# Exploring substitutions in a minibinder for a Pantoea DUF1795 protein

The target is a DUF1795 domain-containing protein from Pantoea.

Target sequence: MSDLPELTDDATVVVAREGGMAFLPGLRAERRFMLGELPPPEKQRVCHALEQAMPLGEPEEKAAQVGSGDQRYFRIQIQYATRRESGTIVLLIPEQVAPPELQALWRDGK

Starting binder: GLEARVLDPRNLIVEVRDPELNITNRYRVSPRGNPHLISNEVDERILDRVPDEVVRRSRRRMLEEAERLGAEVRERLARQ

The predicted pose of the binder on its target:
């Protein structure tokens, strides 16, 4: 399976932190990154964080397992539309193994 | 425009075609409404002659249509 498609300006990345004792899905904060609207250094930072996160992510179907025991996890949703393909990729990354670059994206927002 | 149909309502598999560009995408739509690409059929001879922006715009609209159709199917199933 291909890992990360080459992201273009038509890609949108949404990062959310889910799970934990007080998690309410309808009220969670999201950080949205529309790559076509980002200055180049910020785009590079988002893409780098995604490259670090890709090998650590669990698929969307495993949300109950990843969030078991009231564990927090990051949900990364990537909507992409390249010349060759379009779709959505979802990665669920336990907070305790999240790369610092991903944690910084969530903390700093955009 | 785009032609969309449900291939498997139980598994939320939908198909979206752009007949002008001869692109056919099939998606499985997750319970949260995310269309995950499962197949992408293209005619490279046509796409080689189409500007990138036109192709990417069509693919974005195909993704949006898959989200819409998946939501419609999910709503119908919830009423049963």
């Amino acid at each position: 399976m291909s890992d990360l498609p080459e992201l273009t300006d038509d890609a949108t990345v949404v990062v959310a932190r889910e799970g934990g004792m007080a998690f309410l899905p309808g009220l969670r904060a999201e950080r949205r990154f529309m790559l076509g609207e980002l200055p180049p250094p910020e785009k590079q930072r988002v893409c780098h964080a995604l490259e670090q996160a890709m090998p650590l992510g669990e698929p969307e179907e495993k949300a109950a397992q990843v969030g078991s025991g009231d564990q927090r996890y990051f949900r990364i949703q990537i909507q992409y539309a390249t010349r060759r393909e379009s779709g959505t990729i979802v990665l669920l990354i336990p907070e305790q193994v999240a790369p610092p670059e991903l944690q910084a994206l969530w903390r700093d927002g955009k | 425009g785009l032609e969309a149909r449900v291939l498997d309502p139980r598994n939320l598999i939908v198909e979206v075609r752009d007949p002008e560009l001869n692109i056919t995408n099939r998606y499985r739509v997750s319970p949260r409404g995310n269309p995950h690409l499962i197949s992408n059929e293209v005619d490279e001879r046509i796409l080689d002659r189409v500007p990138d922006e036109v192709v990417r715009r069509s693919r974005r609209r195909m993704l949006e249509e898959a989200e819409r159709l998946g939501a419609e199917v999910r709503e119908r199933l919830a009423r049963q």

Every structure and binding outcome here comes from computation, with no experimental measurement behind it.

## D52->H + R56->H

Can histidines replace these charged residues in the binder's helix 2?

Prediction: The mutant comes out far behind the starting design, which remains the baseline. Binder D52 and R56 originally form salt bridges with target R83 and D10, respectively. The mutant cannot be placed reliably, perhaps because mostly neutral histidine replaces neither charge.

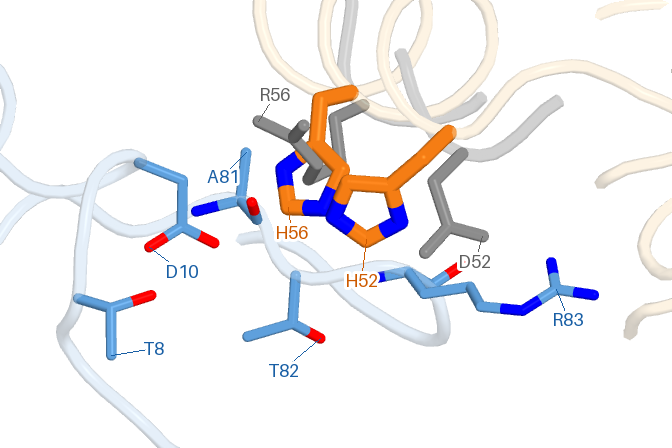
D52->H + R56->H near target D10 and R83, with old side chains gray, new ones orange and target residues blue. In every panel, a dashed line is a polar contact in that particular model; the text goes by what most predictions agree on, which may be fewer bonds.

## S30->N + R32->Y + R56->Y

What happens when arginines become tyrosines and strand 3 gains an asparagine?

Prediction: Modelled affinity is lower. Binder N30 keeps the hydrogen bond to target E60, but the tyrosines offer only packing in place of salt bridges to target E18 and D10. These acidic patches probably prefer positive partners.

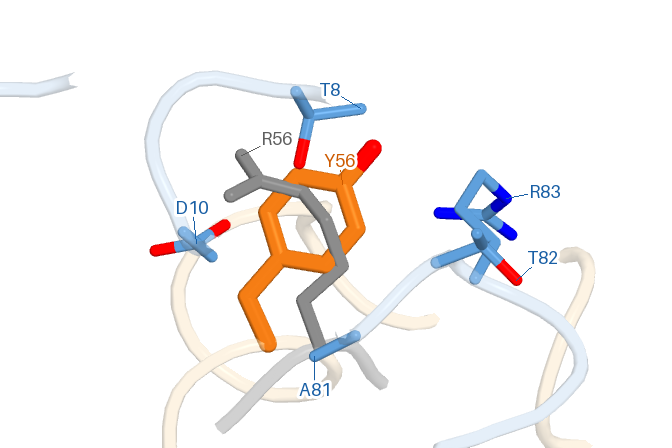
R56->Y beside target D10, T82 and R83.

## V50->Y + R59->N

How does a larger loop residue combine with a shorter one in helix 2?

Prediction: The mutant comes out ahead and becomes the baseline. Binder Y50 loses valine's backbone hydrogen bond to target R83. Binder N59 still holds target T82, E85 and S86 but releases R83 and R84. Binder E44 and D48 now form salt bridges with target R83, and binder V42 rests against target R84. Removing a positive charge near these arginines may help, though neither substitution is tested alone.

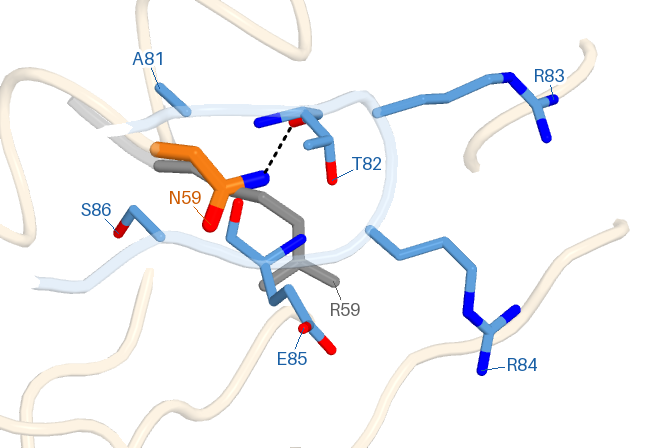
R59->N along target residues A81 to S86.

## L63->E + E67->V

Can hydrophobic and acidic character trade places on helix 2?

Prediction: The exchange is strongly deleterious in the model, leaving no dependable binding arrangement. In the baseline, binder L63 lies against target Q79 and G87, while binder E67 hydrogen-bonds to that glutamine. Burying a charge and removing a polar partner could each contribute.

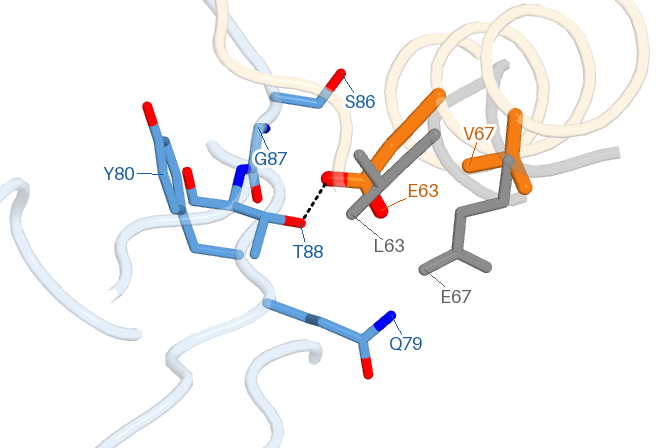
L63->E + E67->V near target Q79 and G87.

## Y27->E + N34->G + L63->I

What if the binder's sheet loses an aromatic ring and gains a glycine while helix 2 takes an isoleucine?

Prediction: Computed affinity is much lower, and the binder's placement is uncertain. Binder Y27 normally packs against and hydrogen-bonds to target S86, while binder N34 meets target E60 and T88. Losing the ring is one plausible cause; a more flexible strand or altered helix packing are others.

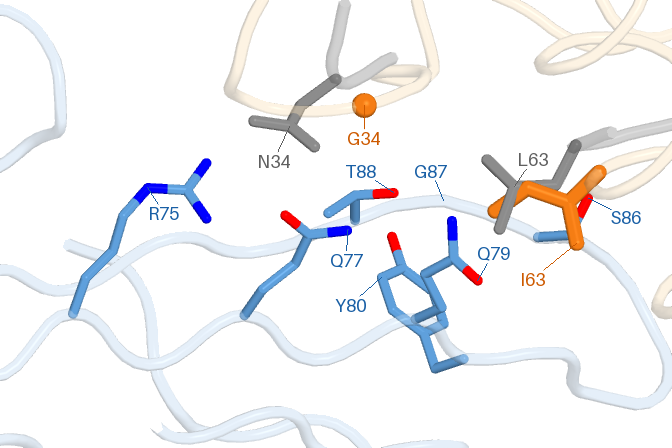
N34->G + L63->I near target Q79, G87 and T88.

## R32->I + E44->V + L47->M

Do hydrophobic replacements suit the binder's loop and helix 1?

Prediction: They are expected to destabilize the complex. Binder I32 loses the salt bridge to target E18, and binder V44 loses those to target R83 and R84. A backbone hydrogen bond from binder M47 to target R83 apparently cannot compensate.

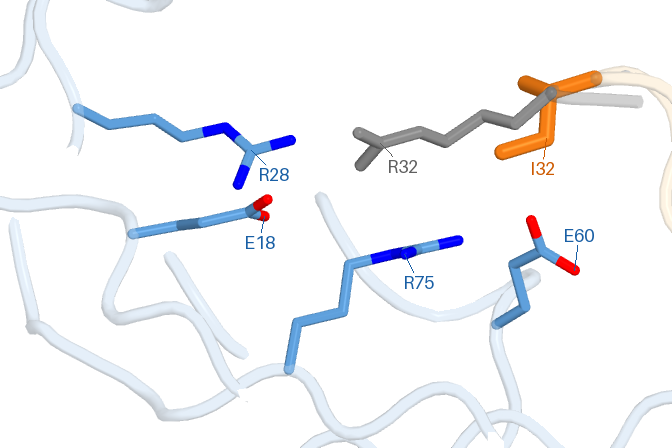
R32->I among target E18, E60 and R75.

## N40->K + N59->H + L63->H

How do a lysine in strand 4 and histidines in helix 2 fare?

Prediction: This mutant falls behind the baseline. Binder K40 pairs with target E85, and binder H59 and H63 add hydrogen bonds. However, binder Y27 loses its packing on target S86, and binder P35 loses part of its bonding to target T88. The new side chains may disturb their neighbours' fit.

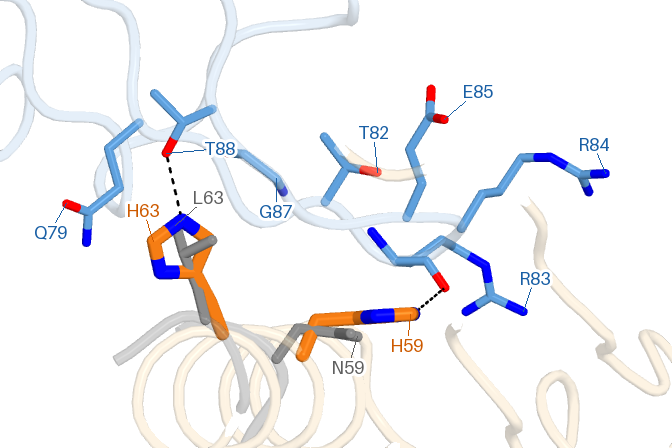
N59->H + L63->H near target R83, E85, G87 and T88.

## E44->R + R57->H + R60->G

What follows from reversing a charge in helix 1 and removing arginines from helix 2?

Prediction: Expected affinity drops. Binder positions 44 and 48 lose their salt bridges to the target's R83–R84 patch, plausibly through charge repulsion. Binder G60 gives up a hydrogen bond to the target D10 backbone, while binder position 57 has no lasting contact either way.

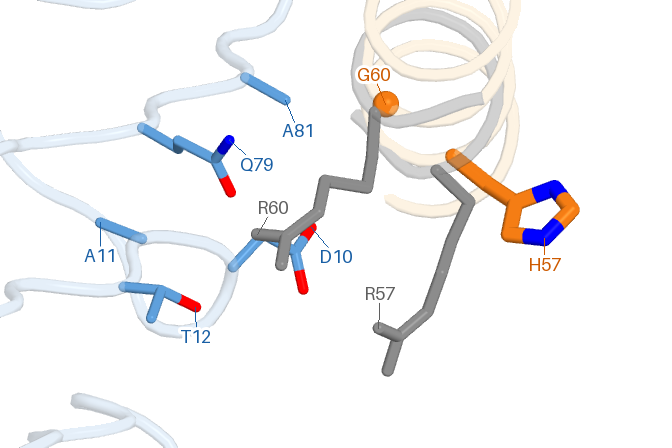
R57->H + R60->G with target D10 and A81.

## N25->R + N59->W

Is there room for larger residues in strand 3 and helix 2?

Prediction: The pair is modelled as highly destabilizing, with no trustworthy placement. The original asparagines contact target S86, and binder N59 also hydrogen-bonds to the target T82 backbone. Bulky replacements probably crowd this stretch.

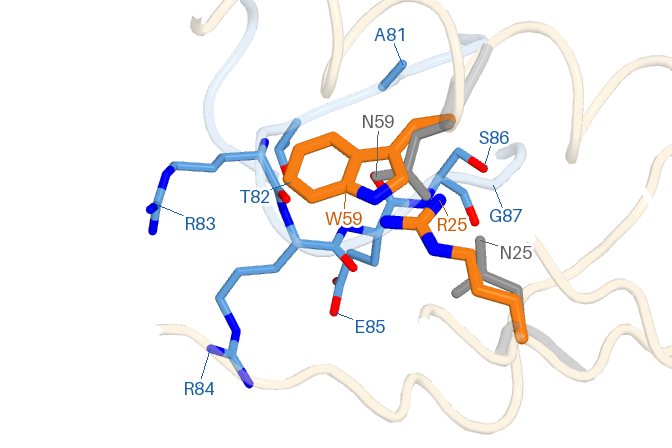
N25->R + N59->W laid onto the baseline pose, near target T82, E85 and S86.

## N34->E + P35->R + E67->A

What do opposite charges in strand 4 do alongside an alanine in helix 2?

Prediction: The combination is computed to be deleterious. Binder E34 pairs with target R75 but sits near the like-charged target E60, which loses its hydrogen bonds to binder S30 and H36. Binder R35 bonds to target Q79 as binder A67 lets go. Disruption around target E60 is a likely cost.

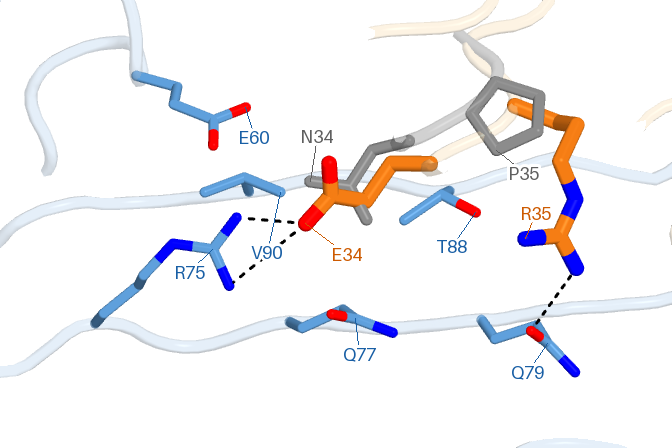
N34->E + P35->R near target E60, R75 and Q79.

## H36->L + V42->M

Can leucine serve in strand 4, with methionine in the following loop?

Prediction: The mutant trails the baseline. Binder H36 hydrogen-bonds to target E60 and the T88 backbone and leans on target V90; leucine merely grazes target T88. Binder M42 still meets target R84, but binder E44 and D48 lose their salt bridges to target R83. Either site could be responsible.

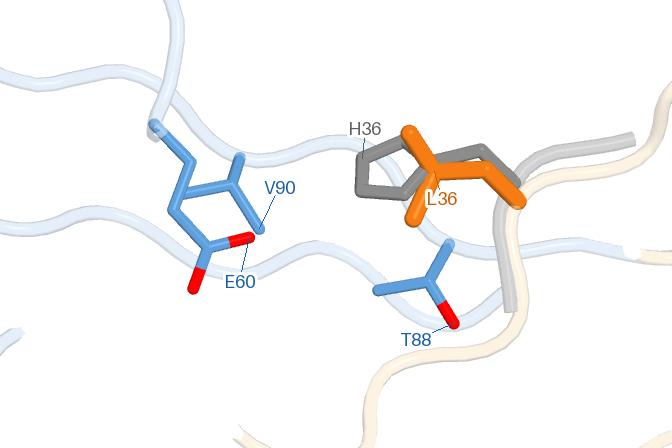
H36->L beside target E60, T88 and V90.

## N34->S + P35->A + R60->A

What happens with smaller side chains in strand 4 and helix 2?

Prediction: Modelled affinity is higher, making this the new baseline. Binder S34 stays against target T88 but releases target E60, and binder A35 preserves the backbone pairing with target T88. Binder A60 loses the hydrogen bond to target D10. The contacts alone do not explain the gain.

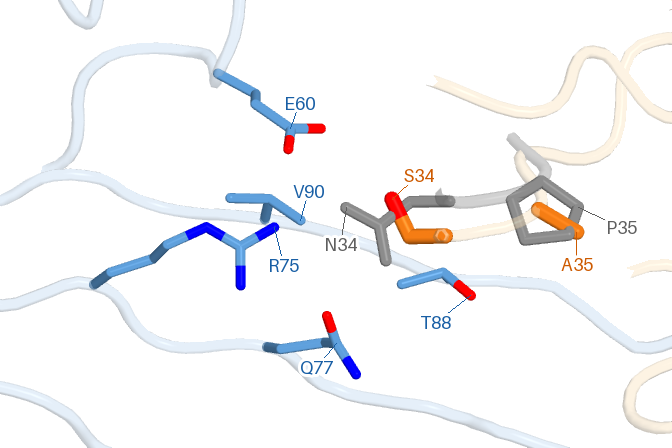
N34->S + P35->A near target E60 and T88.

## Y27->Q + V55->E + N59->I

Does the binder accommodate reshuffled polarity across strand 3 and helix 2?

Prediction: It comes out far behind, without a credible docked arrangement. The substitutions remove binder Y27's ring from target S86, put a charge where binder V55 packs against target R83, and replace binder N59's amide beside target T82. Their individual effects cannot be separated.

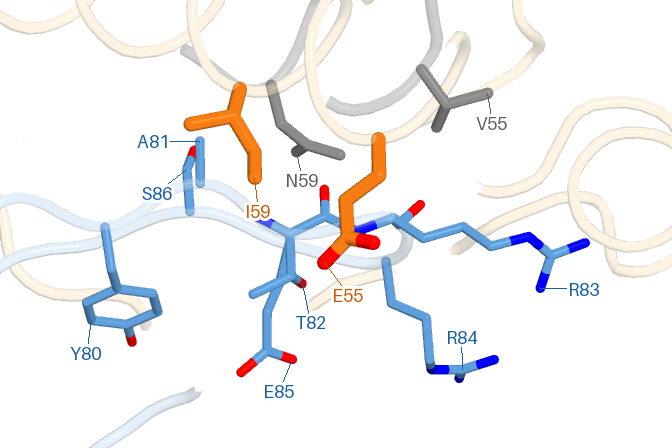
V55->E + N59->I laid onto the baseline pose, near target T82, R83 and S86.

## V42->D + L63->S

Can small polar residues replace these hydrophobic ones?

Prediction: Computed affinity falls sharply. Despite its complementary charge, binder D42 hardly reaches target R84. Binder S63 touches target S86 instead of Q79 and G87, and binder Y27 loses its packing there. Lost nonpolar contact is a reasonable explanation.

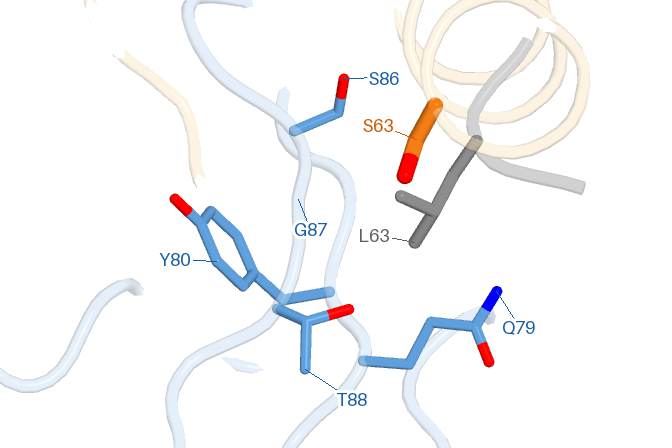
L63->S near target Q79, S86 and G87.

## E20->V + S34->A + E53->R

What if strand 4 loses a hydroxyl while a loop and helix 2 lose glutamates?

Prediction: The set is expected to stabilize the complex and joins the baseline. Binder A34 packs against target T88 as serine does, binder positions 20 and 53 make no persistent contact, and binder Y27 loses its bond to the target S86 backbone. No new contact accounts for the benefit.

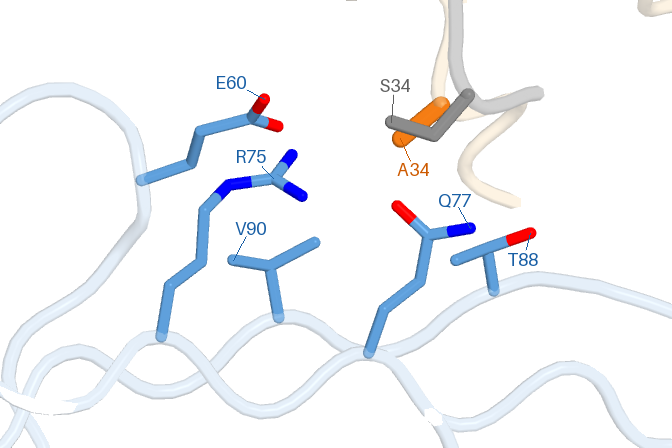
S34->A near target E60 and T88.

## S30->V + L37->M

How do valine in strand 3 and methionine in strand 4 compare?

Prediction: They are strongly deleterious in the model. Binder M37 extends its packing from target E85 to S86, but binder positions 30 and 36 stop hydrogen-bonding to target E60, and backbone bonding to target T88 is reduced. Binder R32's new salt bridge to target E60 seems an inadequate replacement.

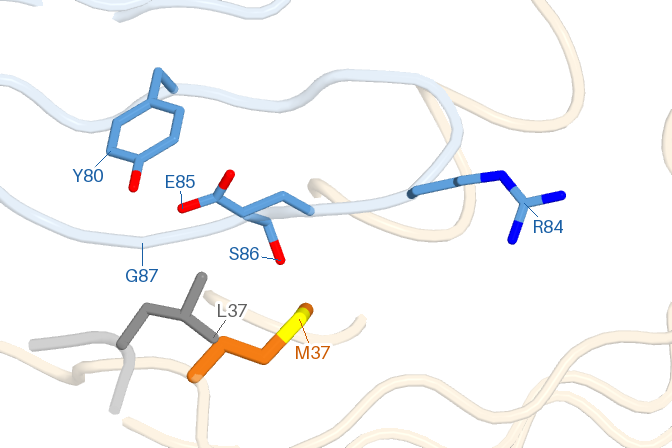
L37->M beside target E85 and S86.

## I23->F + S30->A + L63->Y

What comes of adding aromatic rings while trimming a serine in strand 3?

Prediction: The mutant lands far behind. Binder F23 packs against target R84 and binder Y63 reaches target T88. Yet binder A30 cannot hydrogen-bond to target E60, and binder H36, N40 and V42 lose packing. The missing hydroxyl, the added bulk, or both may be at fault.

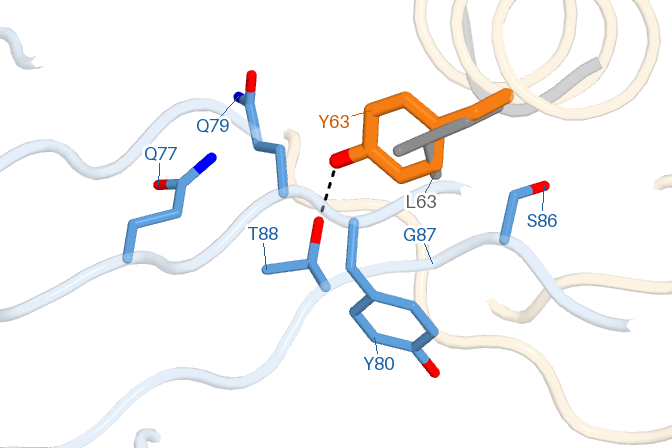
L63->Y among target Q79, S86, G87 and T88.

## R32->N + R56->L + L63->I

Can neutral residues replace these arginines, alongside a leucine-to-isoleucine swap?

Prediction: Expected affinity is far lower. Binder I63 keeps leucine's contacts, and binder N32 hydrogen-bonds to target E60, but the salt bridges to target E18 and D10 disappear. Their loss is the likelier cause, although isoleucine is never tested alone.

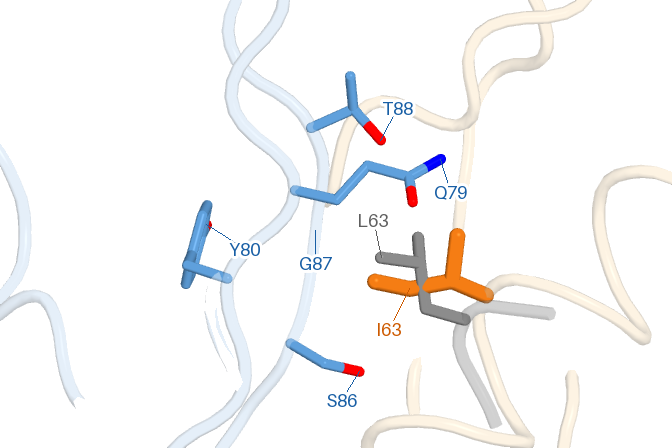
L63->I near target Q79, S86 and G87.

## What the target wants from a binder

The best design carries E20->V + N34->A + P35->A + V50->Y + E53->R + R59->N + R60->A. It comes out far ahead of the start in the prediction, with a confidently modelled interface.

Final binder: GLEARVLDPRNLIVEVRDPVLNITNRYRVSPRGAAHLISNEVDERILDRYPDRVVRRSNARMLEEAERLGAEVRERLARQ

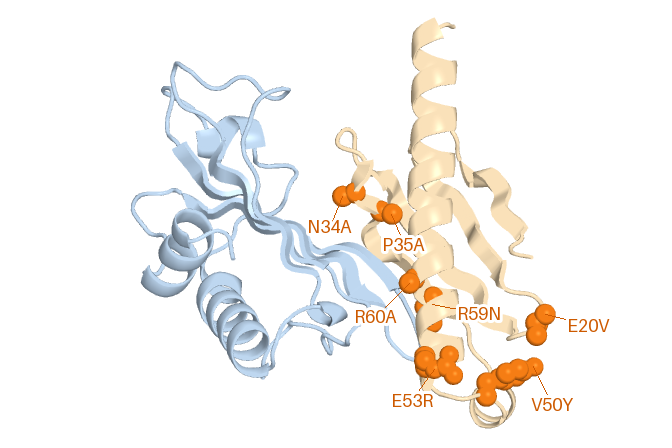
The final complex, with the target pale blue, the binder pale orange and side chains that differ from the start as orange spheres.

Because substitutions always come in groups, each positional preference is an inference. The predictions favor matched charges: binder R32 and R56 facing target E18 and D10, and binder E44, D48 and D52 facing the target's R83–R84 patch. They favor hydrogen-bond donors at binder S30 and H36 for target E60, and small residues at binder positions 34 and 35, where the strand pairs with target T88. Along target Q79 to G87, they favor a binder with aromatic Y27, compact polar N59, hydrophobic V42, V55 and L63, and a hydrogen-bonding E67.

The predictions disfavor removing the paired charges, placing an acid beside target E60, and putting rings at binder positions 59 or 63. Extra contacts tend not to pay when they displace existing ones.